A minibinder against a CopG domain protein, round by round

The surface our binder covers has two parts: a helical face, where charged side chains surround hydrophobic ones, and a set of strands, one of which offers its edge for backbone pairing. It belongs to a ribbon-helix-helix CopG domain-containing protein from Chloroflexota.

Here is the target: MSLTIDVAPELMNPLQQLATERGESVSTIVEQLIADYLREQRHRLLLDEMERFRSRHAELRTQYEGEFIAMRAGHVLDHDYDGSRLYTRMRERFGDVPVLIVEVTDQPEQQFTRLSRQAVQ

And here is the starting binder, 85 residues long: SGKDYKVRAMGNVFEVKDEDGIEYVVDIVDPNRVEATPLNAKRPPTDAEVAELAEALAEILEENGQSPMLVRRLRINAAIFAAKQ

Folding the sequences together gives this model.
């Protein structure tokens, strides 16, 4: 399915010039901008959910420790001891809707630091 | 990888800071789909940059004994993005 939208000349003219310079269509440029915007929105929502999980970690631990949970908009939507099974159910049920899937452990998150210095072997 | 990273991991979502101070959210959306969003830069990462991030995350998780499934998915996606170049 396609969508037709009106774009003001002050935006369309520079877009057409940019498309020519890149050897691309205006449609390609606009589709990439929309895709970037949607990805950015999904990641913002996931960051918000991660912060909610951190702030509620002690509460969630009392109920779900040892399980994976699926969170969205401050709600636990589902849980499972098997993270892959939970992930599959969430993708089947919600598609691309952002859902945080996380194991509830004694730590609210894991942290890793990687140094690039080569090890002596 | 050849760069320093600091990673905060929560399930399939990663907050990554590279040695240049660029911060990313990296998300394993599907087994063959990884997405990365820079939080403090004005342009999206190139396919090569996404490949490098995915491989670095796979190595970091593997070195720390983390989920073999996440490691495999990250490596598959690193290869996908590297092939786009």
């Amino acid at each position: 399915m396609s969508l037709t939208i009106d774009v003001a000349p002050e935006l369309m003219n520079p877009l057409q010039q940019l498309a020519t310079e890149r050897g691309e269509s205006v449609s390609t440029i606009v589709e990439q901008l929309i895709a970037d915007y949607l990805r950015e929105q999904r990641h913002r929502l996931l960051l918000d959910e991660m912060e909610r999980f951190r702030s509620r970690h002690a509460e969630l631990r009392t109920q779900y420790e040892g399980e994976f949970i699926a969170m969205r908009a401050g709600h636990v939507l589902d849980h499972d001891y098997d993270g892959s099974r939970l992930y599959t159910r969430m993708r089947e049920r919600f598609g691309d809707v952002p859902v945080l899937i996380v194991e509830v452990t004694d730590q609210p998150e894991q942290q890793f630091t990687r140094l690039s210095r080569q090890a002596v072997q | 990888s050849g760069k320093d990273y600091k990673v905060r991991a929560m399930g399939n979502v990663f907050e990554v800071k590279d040695e240049d101070g660029i911060e990313y959210v990296v998300d394993i959306v599907d087994p063959n789909r990884v997405e990365a969003t820079p939080l403090n830069a004005k342009r999206p990462p190139t396919d090569a940059e996404v490949a490098e991030l995915a491989e670095a995350l796979a190595e970091i998780l593997e070195e720390n004994g983390q989920s073999p499934m996440l490691v495999r998915r990250l490596r598959i996606n690193a290869a996908i993005f590297a092939a786009k170049q």

Every structure and outcome we discuss is a computer prediction, and none has been checked by experiment.

At the start, the binder's first strand pairs with the target's strand from Gln110 to Arg114, while its first helix covers target Phe112. The rest of its sheet lies against the target helix bearing Arg39, His43 and Met50. Each round alters the best design so far, which we call the reference, and is judged against it.

Round one makes the replacements K6Y, R8H and V25Y, and predicted affinity decreases sharply. On the binder's first strand, Tyr6 settles against target Thr113, but His8 offers a hydrogen bond to target Glu109 where arginine made a salt bridge. On the third strand, Tyr25 reaches target Leu46, while nearby binder Glu15 loses target Met50 and Arg54. Lost charge pairing may outweigh the new packing, though we cannot separate the three changes. We keep the starting design.

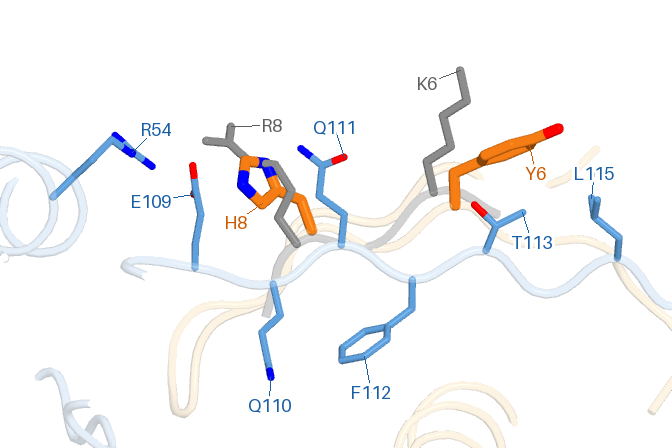
R8H and K6Y beside target Glu109, Gln111 and Thr113, with old side chains in gray, new ones in orange and target residues in blue. Each close-up shows one of several predicted models, with close polar atoms joined by dashes; the text goes by what most predictions agree on, which may be fewer bonds.

Round two tries V7N, I60R and L61P, with a large decrease in predicted affinity. All three original residues, one on the first strand and two on the first helix, nestle against target Phe112. The variant cannot be placed reliably, so we have no new contacts to read. Plausibly, polar side chains spoil the ring's hydrophobic surroundings and proline disrupts the helix. None is kept.

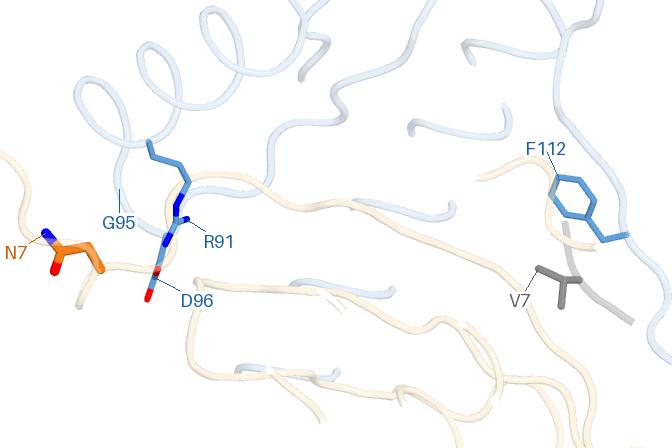
V7N near target Phe112, with the variant laid onto the earlier design's pose.

In round three we have A9D, D30M and A56I, and predicted affinity falls steeply. In the reference, binder Ala9 pairs its backbone with target Gln110, Asp30 on the third strand forms a salt bridge with target Arg91, and Ala56 on the first helix grazes target Arg114. Methionine cannot keep that bridge, but with no trustworthy pose for the variant, the cause stays open. The reference stands.

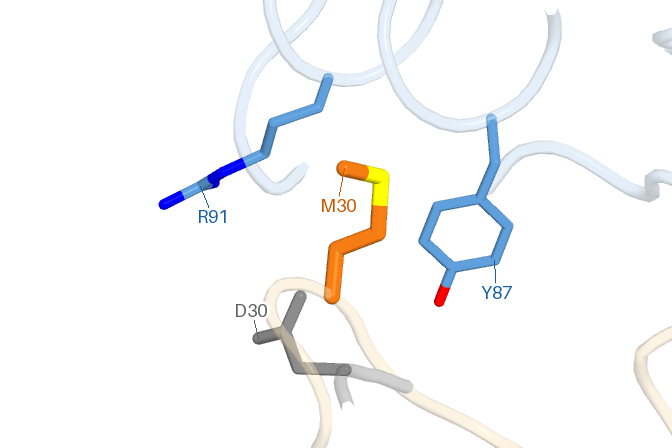
D30M with target Tyr87 and Arg91.

Round four tests A9Q alone, and predicted affinity increases. Glutamine keeps the backbone hydrogen bond that alanine made from the first strand to target Gln110, and its neighbor, binder Met10, now touches target Glu109. A subtle resettling of the strand is possible, but the contacts explain little. This becomes the reference.

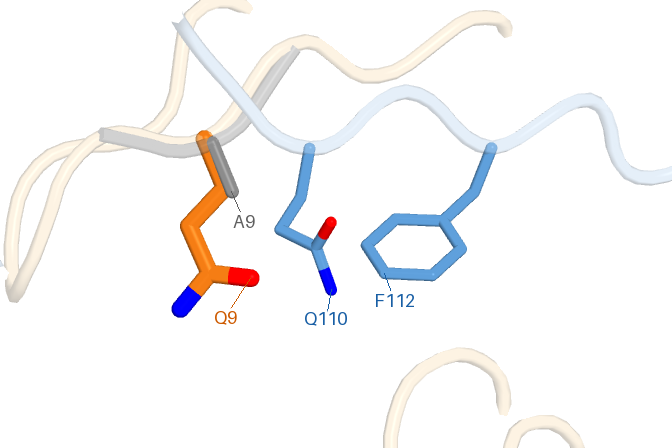
A9Q with target Gln110 and Phe112.

Round five combines R8H, L61A and Q66L. Predicted affinity decreases greatly. Once more, binder His8 gives up the salt bridge to target Glu109. Ala61 no longer reaches target Phe112 as leucine did, and Leu66, in the loop after the helix, stays on that ring but loses glutamine's hydrogen bond to target Gln110. Histidine is now a repeat suspect, though never tested alone, and all three are discarded.

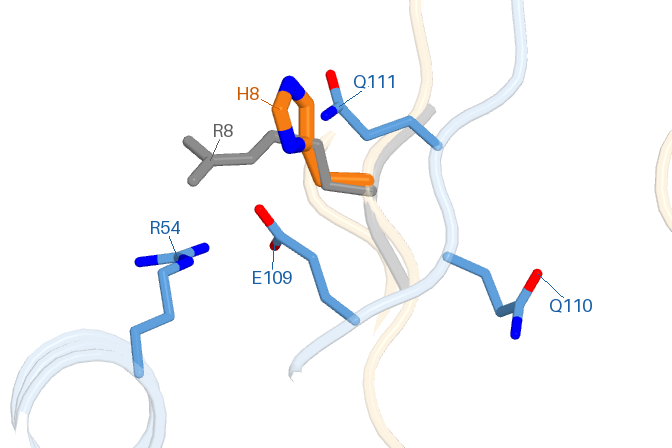
R8H with target Arg54, Glu109 and Gln111.

With D27E, D30S and R73W, round six brings an increase in predicted affinity. On the binder's third strand, Asp27 in the reference simply rests on target His43. The longer glutamate hydrogen-bonds to it, forms a salt bridge with target Arg42 and touches target Leu46. Ser30 surrenders aspartate's links to target Tyr87 and Arg91, but also removes a negative charge near target Asp96. On the second helix, Trp73 lies against target Tyr87, where arginine had no lasting partner, and binder Asn12 gains contacts with target Tyr87 and Val99. Any of these could contribute, and all three replacements go forward.

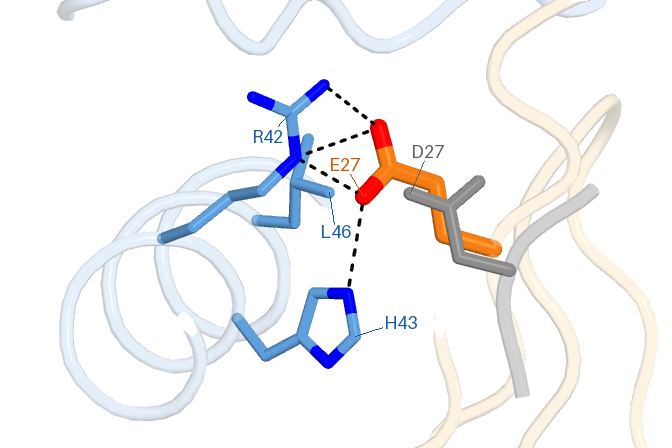
D27E with target Arg42, His43 and Leu46.

Round seven introduces V7Y, R8T and V25I, and predicted affinity drops a long way. Binder Tyr7 retains valine's contacts with target Phe112, and Ile25 still sits on target His43 and Leu47. Thr8 touches target Glu109 but cannot pair with its charge. That recurring loss suggests the arginine matters, although tyrosine might also crowd its site. We leave the reference as it is.

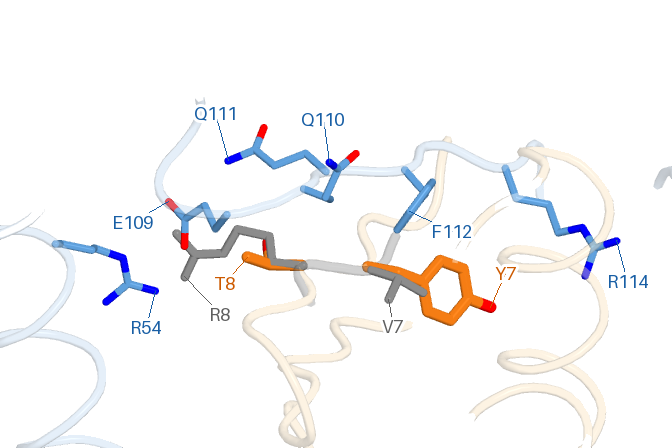
R8T and V7Y with target Glu109, Gln111 and Phe112.

Round eight is the single replacement L39Y, which leaves predicted affinity about the same. This binder loop leucine only brushes target Leu47, and tyrosine finds no steady contact. The position seems to contribute little, so leucine stays.

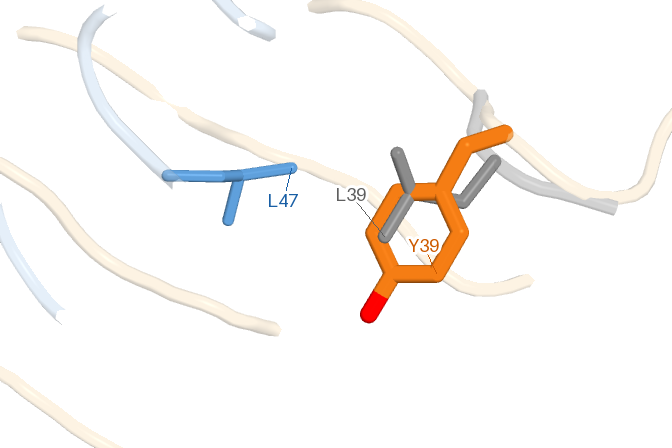
L39Y with target Leu47.

For round nine, the replacements are S1D, R33K and E35V, and predicted affinity hardly moves. At the binder's tip, Asp1 loses serine's faint contact with target Ser116. On the fourth strand, Lys33 preserves arginine's salt bridge to target Asp96, while Val35 keeps glutamate's contact with target Arg39 and adds target His43. The changes may be individually small or may cancel, and they are not adopted.

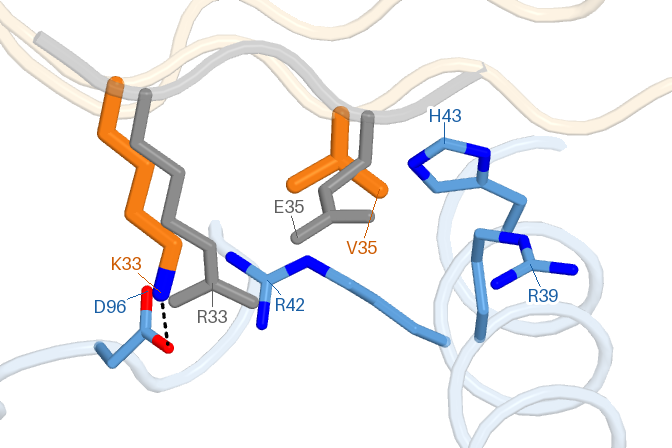
E35V and R33K with target Arg39, Arg42, His43 and Asp96.

Round ten makes E15V, and predicted affinity is essentially unchanged. From the binder's second strand, glutamate touches target Leu47 and Met50 and bridges to target Arg54, but also sits near the negative target Glu109. Valine keeps only Met50. Perhaps relief from repulsion offsets the lost contacts. The reference retains glutamate.

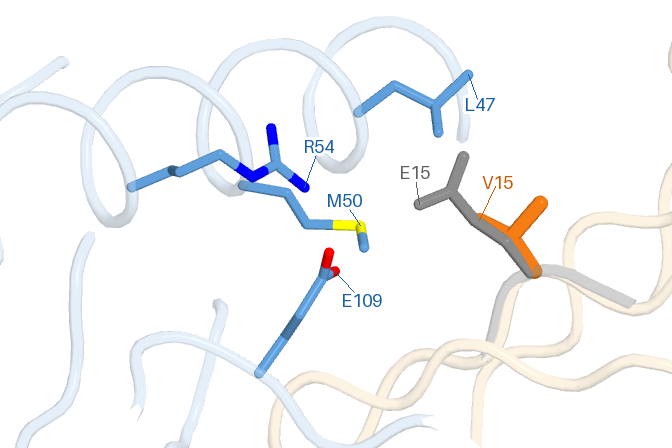
E15V with target Leu47, Met50, Arg54 and Glu109.

Round eleven puts E35V, A36V and P38S together, and predicted affinity increases. All lie on the binder's fourth strand. Val35 spreads across target Arg39, Arg42 and His43, where glutamate touched only Arg39. Val36 keeps the backbone hydrogen bond to target Arg39, and position 38 has no steady target contact before or after. Since E35V also appeared in round nine without a net gain, its companions probably matter, perhaps by adjusting the strand's shape. The trio enters the reference.

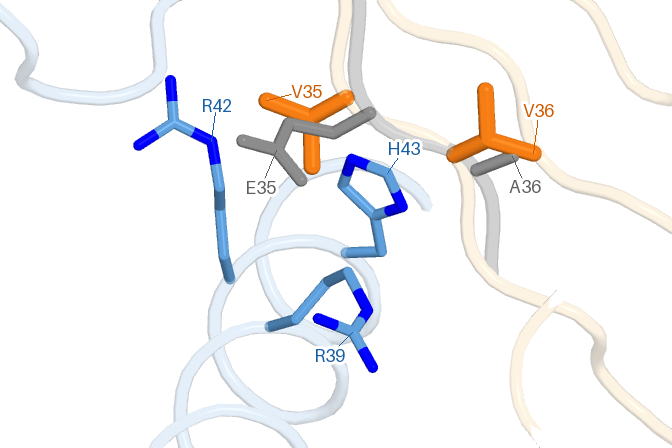
E35V and A36V with target Arg39, Arg42 and His43.

In round twelve, L70M produces no real change in predicted affinity. On the binder's second helix, leucine and methionine alike merely skim target Tyr87, which is consistent with a tolerated hydrophobic swap at the margin. We keep leucine.

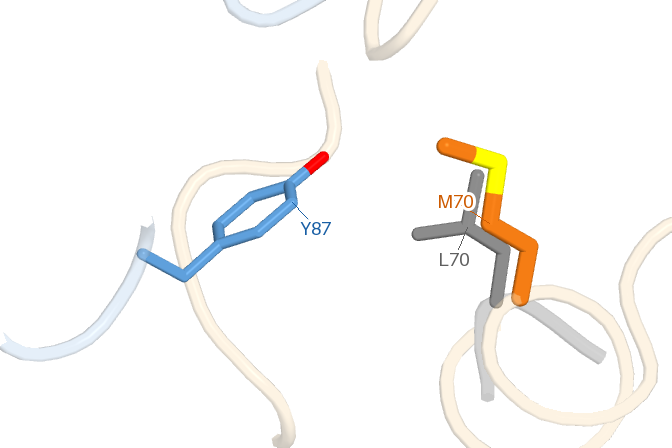
L70M with target Tyr87.

Round thirteen tries P44N, and predicted affinity holds about level. The binder's loop proline leans on target Asp36, whereas asparagine hydrogen-bonds to target Asp36 and Arg39. Such bonds may gain little over the ones these groups can make with water. Proline remains.

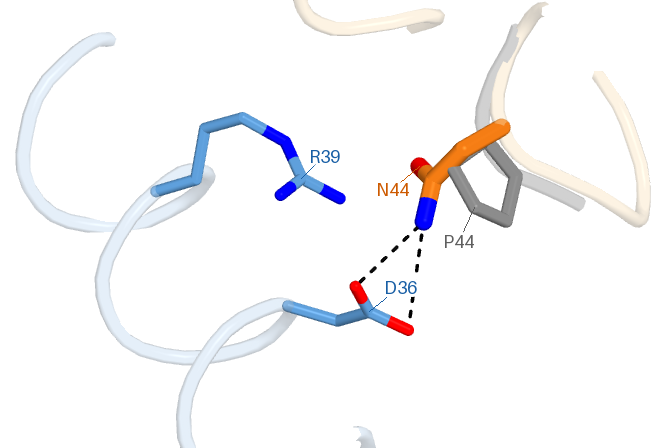
P44N with target Asp36 and Arg39.

With L61Y in round fourteen, predicted affinity decreases. Tyrosine still reaches target Phe112 from the binder's first helix, but binder Val7 loses its packing against that ring. This single replacement suggests that the site suits leucine and that a bulkier, more polar side chain disturbs the neighbors. We set it aside.

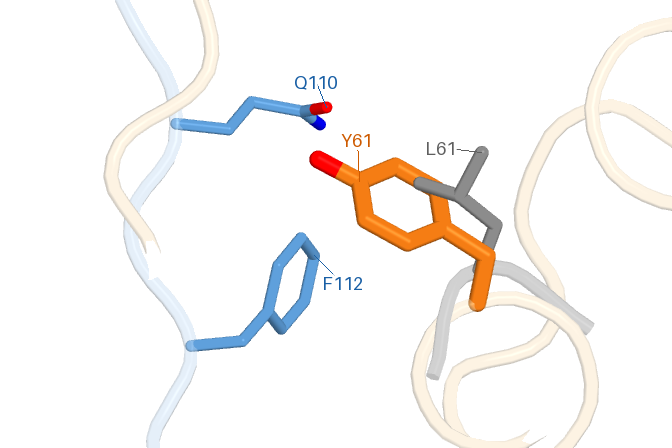
L61Y with target Gln110 and Phe112.

Round fifteen brings V7Y, G11F and W73Y, and the decrease in predicted affinity is large. Binder Tyr7 and Tyr73 keep their predecessors' partners, target Phe112 and Tyr87. In the loop after the first strand, where glycine scarcely met the target, Phe11 presses into a patch including target Phe68, Tyr87 and Ile101. Meanwhile, backbone pairing disappears between binder Gln9 and target Gln110, and between binder Asn12 and target Ile101. The added bulk may pry the backbones apart. The reference is unchanged.

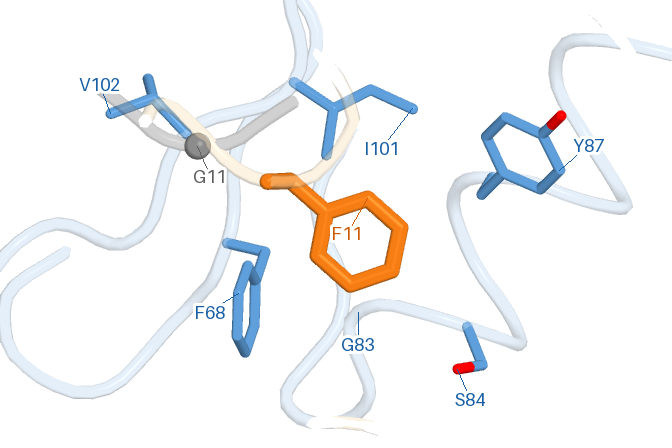
G11F with target Phe68, Ser84, Tyr87 and Ile101.

Round sixteen makes N12Q, E27K and L70V, and predicted affinity decreases sharply. In the reference, the binder's loop residue Asn12 hydrogen-bonds to the backbone of target Val99 and Ile101, Glu27 pairs with target Arg42, and Leu70 lies at the fringe of target Tyr87. The variant has no dependable placement, so we can only infer that lysine may repel the arginine and glutamine may be too long for asparagine's bonds. These are dropped.

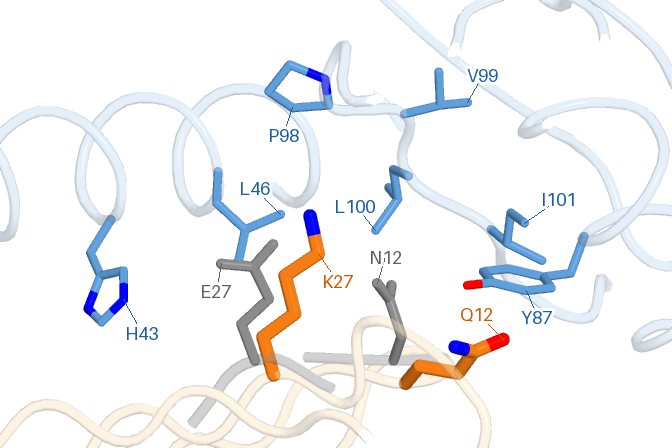
E27K and N12Q with target His43, Leu46, Tyr87, Val99 and Ile101.

The best design overall is therefore the one from round eleven, carrying A9Q, D27E, D30S, E35V, A36V, P38S and R73W. Its predicted affinity is far above that of the start, and its interface is modelled with confidence.

Its sequence is: SGKDYKVRQMGNVFEVKDEDGIEYVVEIVSPNRVVVTSLNAKRPPTDAEVAELAEALAEILEENGQSPMLVRWLRINAAIFAAKQ

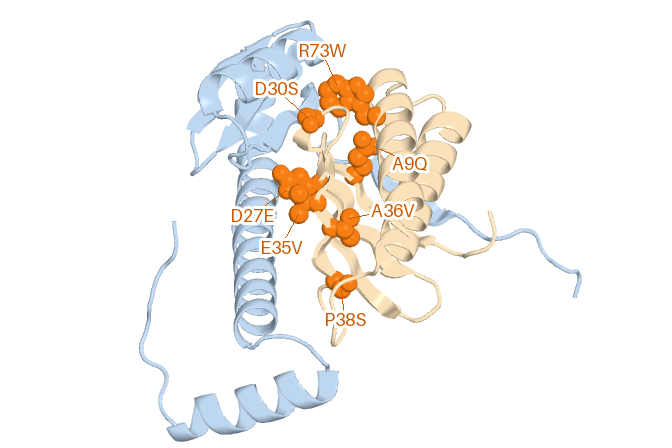
The whole final complex, with the target in pale blue, the binder in pale orange and side chains that differ from the start as orange spheres.

So what does this target want? Along its strand edge, the predictions favor intact backbone pairing through binder positions 5, 7 and 9, with glutamine preferred to alanine at 9 and arginine at 8 facing target Glu109. Around target Phe112 they favor the aliphatic binder residues Val7, Ile60 and Leu61, with Glu59 and Glu63 nearby to meet target Arg114. Binder Met10, never varied, fills a hydrophobic patch around target Met50 and Phe53, and the small Gly11 and polar Asn12 appear to let the loop pair with target Ile101.

On the helical face, the predictions favor binder glutamate at 27 against target Arg42 and His43, valine at 35 beside it, and tryptophan at 73 on target Tyr87, although each arrives as part of a group. The replacements tried at binder positions 15, 39, 44 and 70 make little difference. What the predictions suggest avoiding is removing the charge at 8, reversing it at 27, shrinking, enlarging or adding polarity to the side chains around target Phe112, and gaining packing at the expense of backbone hydrogen bonds.